Scientist: The target is subunit 6 of prefoldin, a chaperone complex, from budding yeasts (Saccharomycetales). Its sequence is MSDVAAKYQSVQGELEELIIARQKLETQLQENKIVNDEFNDLNEDTPIYKLTGNVMLPIEQFEAKSNVEKRLEFIENEIKRCEENIKTKQDELDKLRGELMKMRGAN

The starting design, a 63-residue minibinder, is DDVALFFFGKDKDNVFHVVPEDDDDDPDYAKLTVFFGDGSRESVYVDRDDVPDVLEEIAEELQ

Computed backbone of the complex, before any changes:
Amino acid sequence: MSDVAAKYQSVQGELEELIIARQKLETQLQENKIVNDEFNDLNEDTPIYKLTGNVMLPIEQFEAKSNVEKRLEFIENEIKRCEENIKTKQDELDKLRGELMKMRGAN
Amino acid sequence: DDVALFFFGKDKDNVFHVVPEDDDDDPDYAKLTVFFGDGSRESVYVDRDDVPDVLEEIAEELQ
């Protein structure tokens, strides 16, 4: 009883942490989408600089836009991985819940 | 000086882009926007003639 109940509580805590991580990634995704839109609205003459090593270097606008798009894709993939981990923890909780019900003799 | 306060509480290793834009309302000033990798941003208005020096200061603060 206590071993299964302790495991259930542990996995539940892990699930809660994953849900919080997913929320943070969702926020980052939305904020980077706003950046993408702002870069698309820049005047063509506006320079963009990127910190490369210890130096601020000008880059082409199409490269800066590509960098933001790649970051969006990375964040989307991280969300997918987080969602997969969430499902795994939910399935584990379901199994542990079933074990707890057997111990109680419930129908 | 003011650049150092500008980055207070920010992750210096997570700077993505810096964009200087002329101020539409006052042509003597430029707006520098620093975009961080988490999607957040910070902006400061500087004298347009100071932009190259401020960019250099930003790079020094992020070392």

What is the site like?

Colleague: It combines target helices, bearing Val35, Glu38, Phe39, Ala64 and Arg71, with strands bearing Ile48, Tyr49, Leu51 and Met56. The binder's first strand pairs with the target backbone at Tyr49, with its other strands and second helix on either side. All the structures and binding changes here are computed, and none is measured.

Scientist: What does Glu21Tyr do, in the binder's first strand?

Colleague: Predicted binding is reduced. Glu21 only grazes the target's Leu42 and Thr46, and with tyrosine the binder cannot be placed reliably. Such light contacts don't explain the loss.

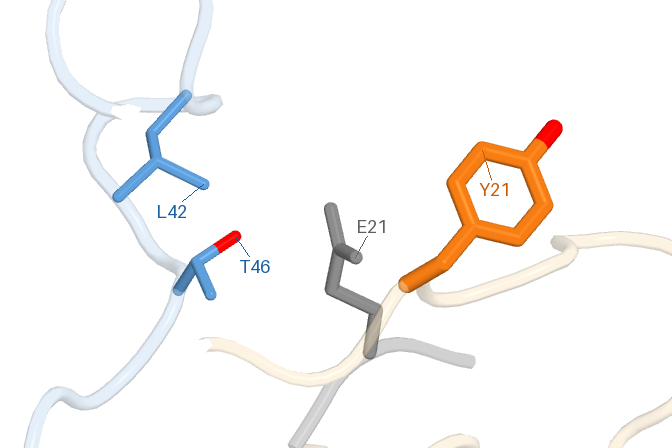
Glu21Tyr near target Leu42 and Thr46, with the old side chain gray, the new one orange and target residues blue. Only one of the repeated predictions is pictured each time, with dashes for its possible hydrogen bonds; only those that persist from model to model count as bonds in the text.

Scientist: And Glu21Pro?

Colleague: It also scores below the starting design, again with an uncertain pose. Proline can disrupt a strand, but that would not account for tyrosine, so why glutamate is preferred remains unclear.

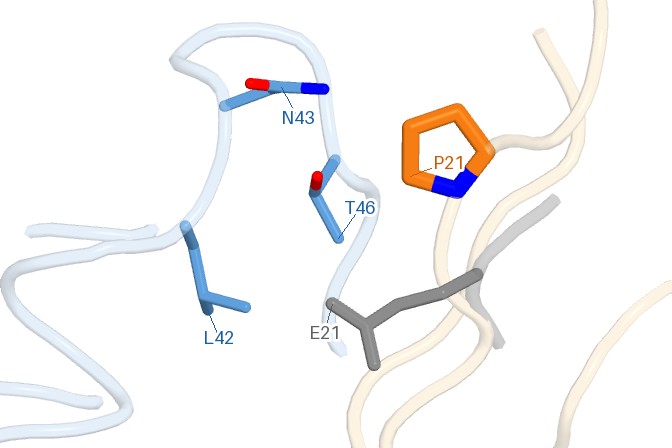
Glu21Pro beside target Leu42, Asn43 and Thr46.

Scientist: What about Phe35Ala+Asp38Glu, in the second strand and the following loop?

Colleague: The pair is predicted to be deleterious. Binder Phe35 rests against the target's Val35 and Phe39, while Asp38 skims Gln28, Glu31 and Asn32. The candidate has no dependable pose. Removing the ring plausibly uncovers a hydrophobic patch, though the two substitutions can't be separated.

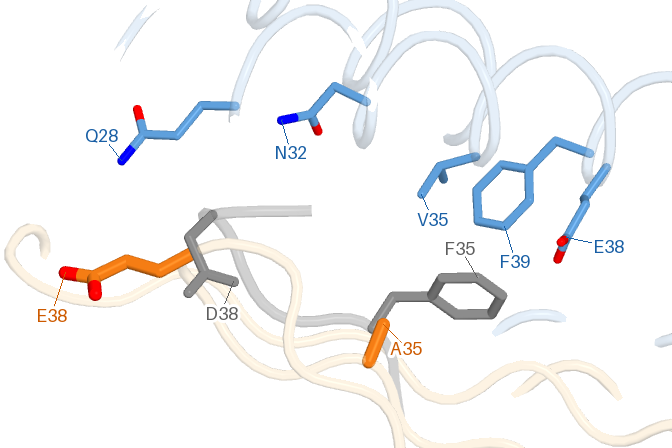
Phe35Ala+Asp38Glu laid onto the earlier pose, with target Gln28, Asn32, Val35, Glu38 and Phe39.

Scientist: How does Ala59Asp fare, in the second helix?

Colleague: Predicted binding is weaker. The alanine lightly touches target Leu51, Asn54 and Met56, and with aspartate the docking becomes uncertain. A larger, charged group may fit poorly beside this mostly nonpolar surface.

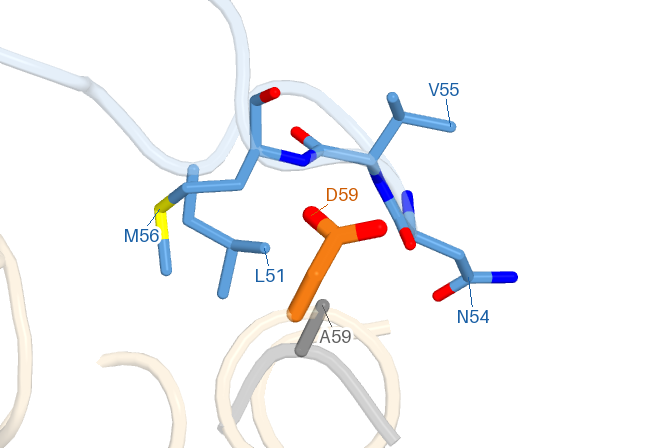
Ala59Asp laid onto the earlier pose, near target Leu51, Asn54, Val55 and Met56.

Scientist: Arg41His, in the third strand?

Colleague: That scores below the starting design. Arg41 forms a salt bridge with target Glu38, and the candidate finds no trustworthy placement. Histidine, being shorter and mostly uncharged, probably cannot replace that pairing.

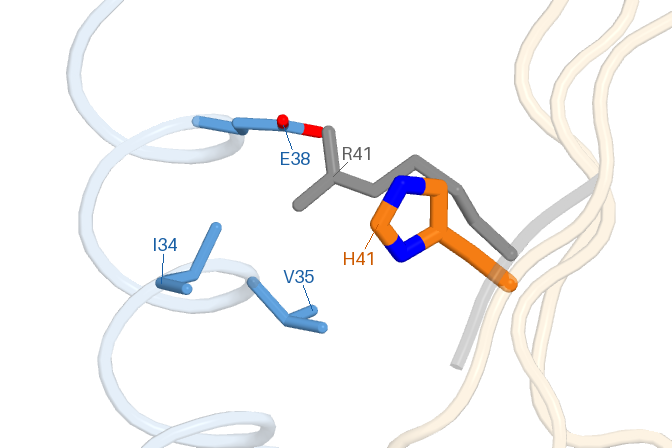
Arg41His with target Ile34, Val35 and Glu38.

Scientist: What happens with His17Val, in the first strand?

Colleague: Predicted binding is greatly improved, and this becomes the current lead. His17 sits in a largely hydrophobic pocket formed by target Phe39, Ile48, Lys50, Ile59 and Ala64. Val17 instead bonds backbone to backbone with Tyr49 and leans on Met56, taking over both roles from binder Val18. Binder Val15 gains backbone pairing and side-chain contact with Leu51, and Phe16 trades the target's Val68 for Phe39.

The strand appears to slip by one residue, which swaps the side chains facing the pocket. Valine suits strands well, and the gain likely comes from this new register, with longer pairing and no polar histidine in the pocket.

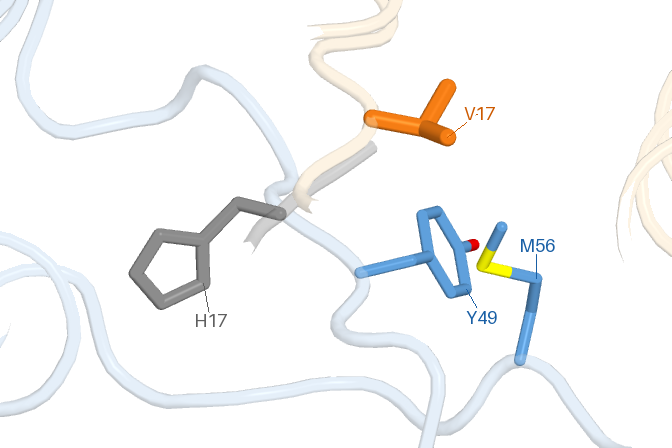
His17Val with target Tyr49 and Met56, the old binder laid onto the new pose.

Scientist: And Phe35Tyr on that background?

Colleague: It is predicted to be beneficial and joins the current lead. The ring still covers target Val35 and Phe39, and its new hydroxyl hydrogen-bonds to Glu38. Binder Val18 also gains contact with Ile48. Tyrosine seems well matched to a hydrophobic patch with an acidic rim.

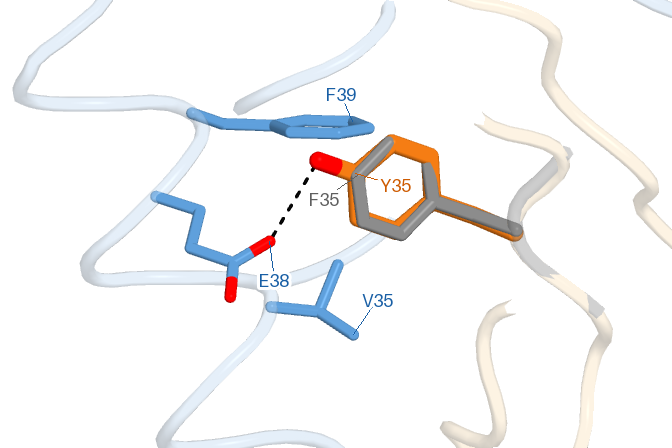
Phe35Tyr with target Val35, Glu38 and Phe39.

Scientist: What of Asn14Ala, in the loop before the first strand?

Colleague: This candidate scores below the current lead. Both residues make a backbone hydrogen bond to target Arg71, so the contacts don't explain it. Asparagine may better support the loop's shape.

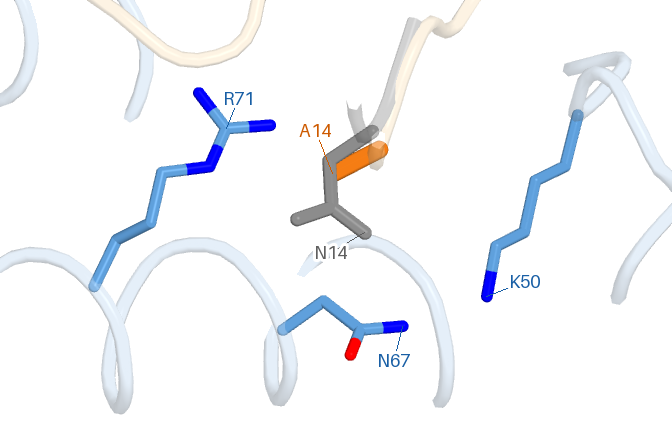
Asn14Ala near target Lys50, Asn67 and Arg71.

Scientist: How about Phe16Met+Pro20Glu, both in the first strand?

Colleague: Predicted binding is stronger, and both are carried forward. Phe16 contacts target Phe39, Ile48, Lys50, Ala64 and Asn67, of which Met16 keeps Phe39, Lys50 and Ala64. Pro20 brushes Thr46, and Glu20 brushes Leu42 as well. Flexible methionine may settle more easily into the pocket, or losing proline may regularize the strand, but neither can be credited alone.

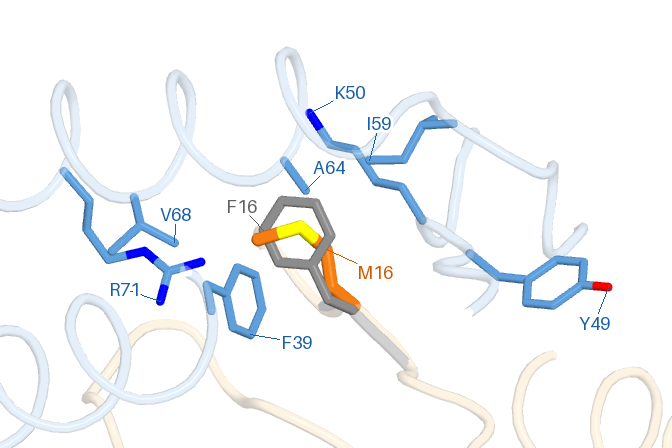
Phe16Met with surrounding target residues, including Phe39, Lys50, Ile59 and Ala64.

Scientist: What does Asn14Thr+Val17Phe give?

Colleague: Predicted binding is reduced. Thr14 loses the backbone bond to target Arg71. Phe17 enters the pocket, against Phe39, Ile48, Ile59, Ala64, Asn67 and Val68, while binder Met16 leaves Phe39 and meets Arg71. Binder Val18 takes back Tyr49 and Met56, and Val15 lets go of Leu51. This looks like the original register returning, perhaps drawn by the large ring, although threonine may contribute.

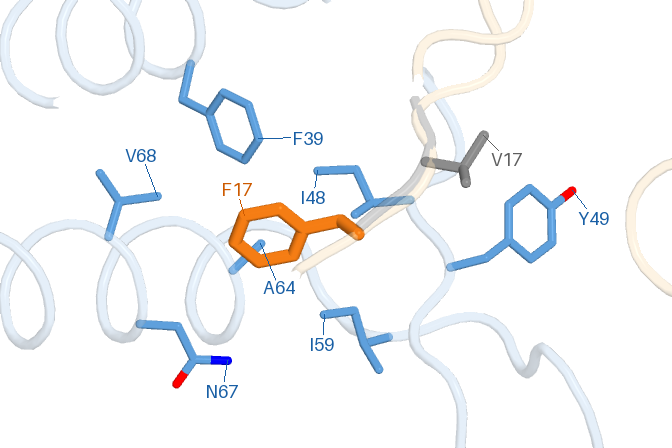
Val17Phe with target residues including Phe39, Ile48, Tyr49, Ile59 and Ala64.

Scientist: And Ala59Ile?

Colleague: It is predicted to be severely damaging. In the current lead, binder Ala59 sits against target Val55. The isoleucine contacts Met56 instead, and binder Leu55 and Ile58 both lose their hold on that methionine. Its bulk probably props the helix away. Together with the aspartate result, this suggests the position needs to be small.

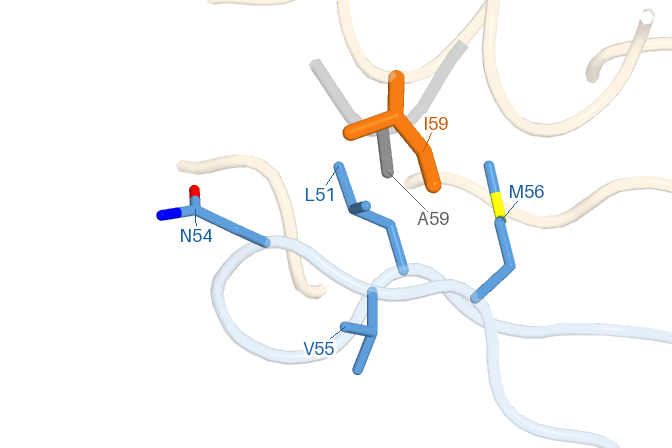
Ala59Ile among target Leu51, Asn54, Val55 and Met56.

Scientist: Asp49Glu, in the same helix?

Colleague: Predicted binding is essentially unchanged, so it isn't kept. Neither residue has a lasting contact with the target, and the charge stays the same.

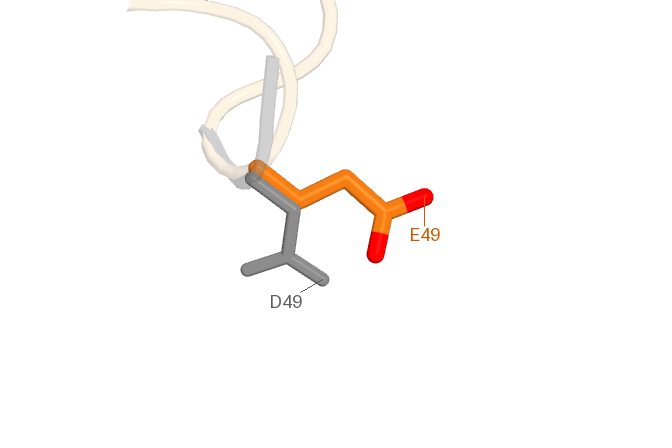
Asp49Glu, with no target residue close enough to draw.

Scientist: What about Ile58Leu?

Colleague: It is predicted to be neutral, and the current lead stands. Ile58 lies against target Met56, which leucine only grazes. The exact shape of this hydrophobic side chain seems to matter little.

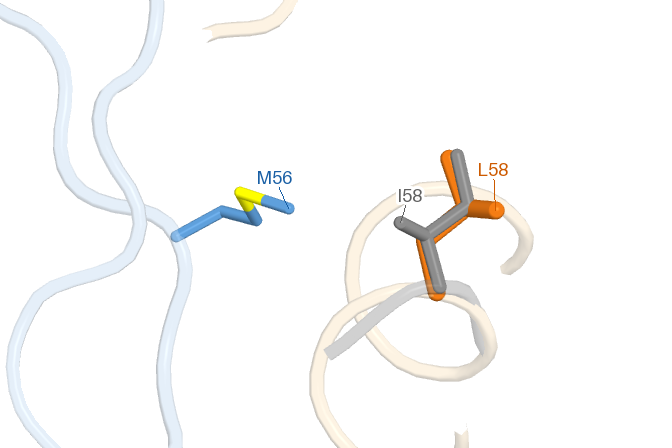
Ile58Leu beside target Met56.

Scientist: And Asp2Asn+Val44Leu, in the first helix and third strand?

Colleague: The pair scores about level with the current lead and is left out. Neither position engages the target before or after, and both substitutions are conservative.

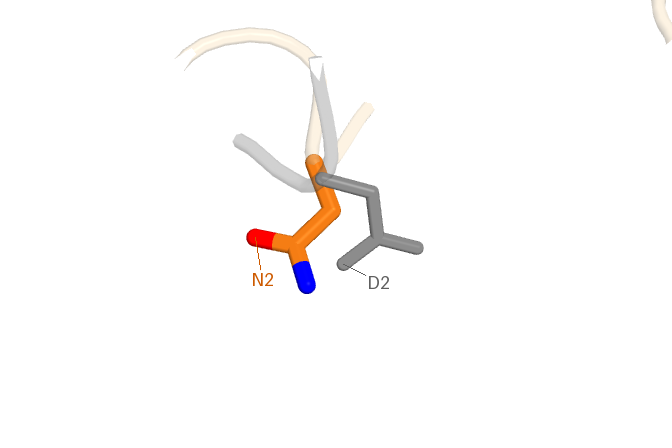
Asp2Asn, with no target residue within drawing range.

Scientist: How does Val17Ala+Phe36Pro do?

Colleague: Predicted binding is much weaker. Ala17 keeps the backbone pairing with target Tyr49 but no longer reaches Met56, which binder Ile58 also loses. Pro36 lacks the backbone bond that Phe36 makes to Arg71, and the adjoining Gly37 and Asp38 come away from target Asn32 and Gln28. New contacts, from binder Lys12 to Leu51 and Asp13 to Lys50, don't compensate. Lost hydrophobic cover and a distorted second strand could each be responsible.

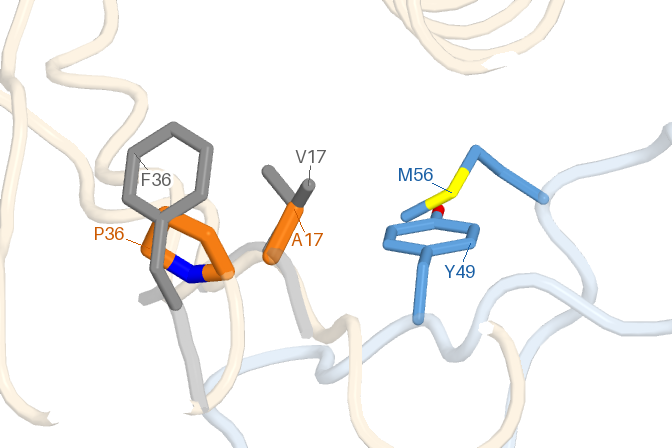
Val17Ala+Phe36Pro with target Tyr49 and Met56.

Scientist: What does Tyr29Glu change, in the second strand?

Colleague: It is predicted to be tolerated, with no real gain, so it isn't adopted. Neither side chain holds on to the target. Binder Met16 picks up contact with Ile48, to no evident benefit.

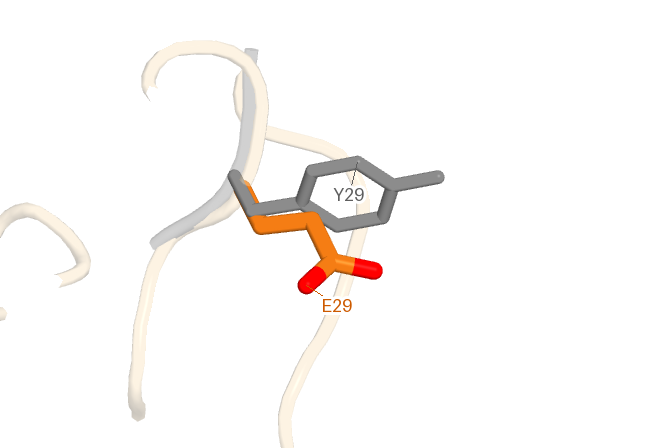
Tyr29Glu, with no target residue near enough to show.

Scientist: And Tyr35Lys+Asp38Arg?

Colleague: That scores far below the current lead. Binder Tyr35 covers target Val35 and Phe39 and bonds to Glu38, while Asp38 rests on Gln28. With both replaced, no reliable complex emerges. Lysine could in principle pair with Glu38, but it offers no ring for the hydrophobic patch. That fits the earlier alanine result, though both candidates also alter binder position 38.

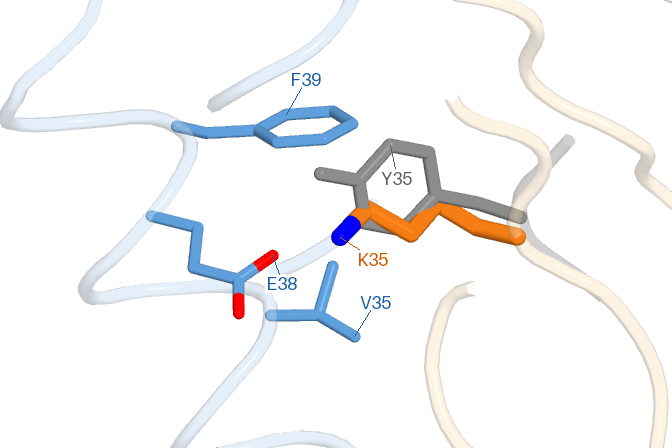
Tyr35Lys laid onto the earlier pose, with target Val35, Glu38 and Phe39.

Scientist: What about Leu55Asp, in the second helix?

Colleague: Predicted binding is sharply reduced. Leucine nestles against target Tyr49 and Met56, whereas aspartate only skims Met56. Binder Ala59 also loses target Val55, and Gly37 its bond to Asn32. A short, charged side chain on this nonpolar surface likely unsettles the wider interface.

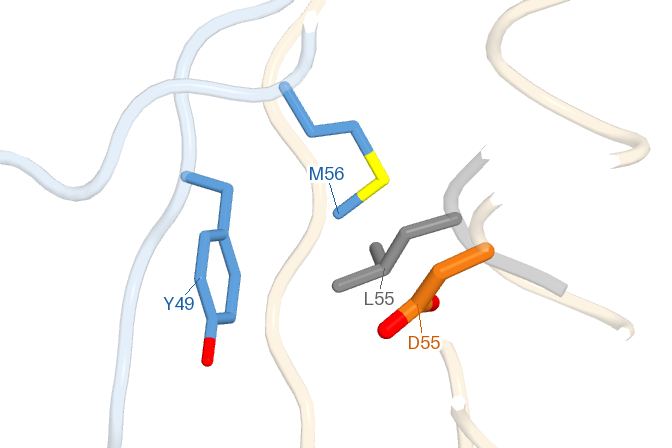
Leu55Asp with target Tyr49 and Met56.

Scientist: And Gln63Thr, at the binder's C-terminus?

Colleague: Predicted binding is about the same, so glutamine stays. Threonine keeps the contact with target Asn54 and adds Leu51, but this edge of the interface seems permissive.

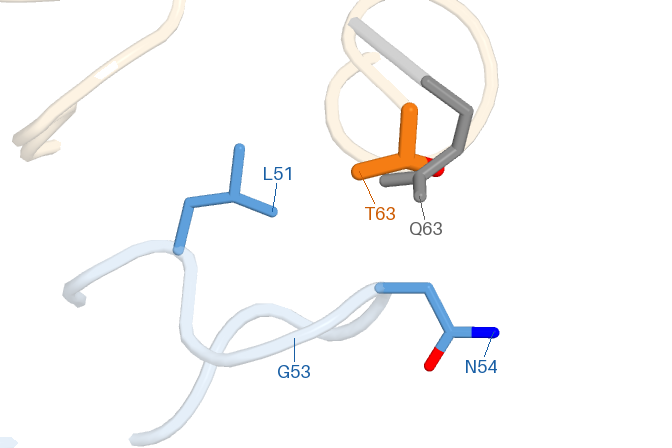
Gln63Thr near target Leu51, Gly53 and Asn54.

Scientist: Which design comes out best overall?

Colleague: The one carrying Phe16Met+His17Val+Pro20Glu+Phe35Tyr. It scores far above the starting design, and its interface is modelled with confidence. Its sequence is DDVALFFFGKDKDNVMVVVEEDDDDDPDYAKLTVYFGDGSRESVYVDRDDVPDVLEEIAEELQ

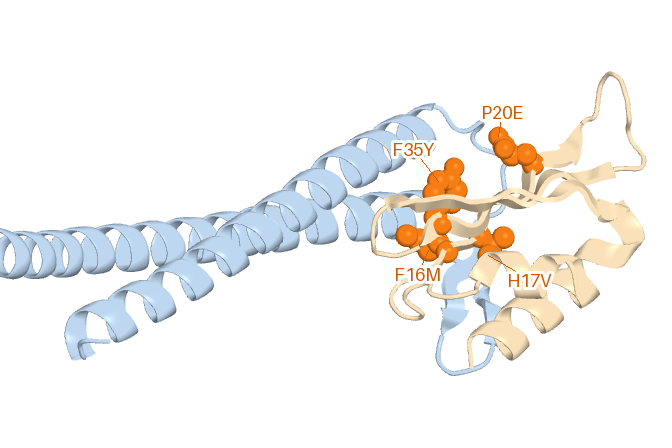
The final complex, with the target pale blue, the binder pale orange and side chains that differ from the start as orange spheres.

Scientist: So what does this target want from a binder?

Colleague: Above all, the predictions favor an edge strand in the right register, with binder Val15, Val17 and Val19 pairing with the target backbone at Leu51, Tyr49 and Pro47. Valine at 17 covers Met56, while hydrophobic Met16 and Val18 face the other way, toward Phe39. Binder position 35 appears to need a ring over target Val35 and Phe39, preferably tyrosine to reach Glu38. In the binder's helix, they favor leucine at 55 against Tyr49 and Met56, isoleucine or leucine at 58, and a small alanine at 59. Backbone bonds from binder residues 14, 36 and 37 to Arg71 and Asn32 round out the interface.

They disfavor charge at binder position 55, charge or bulk at 59, and histidine at 17. On evidence from paired substitutions, they also argue against phenylalanine or alanine at 17, a nonaromatic residue at 35 and proline at 36. Asn14, Glu21 and Arg41 are best left alone, though the last two are examined only in the starting design. The substitutions away from the interface and at the C-terminus make little predicted difference.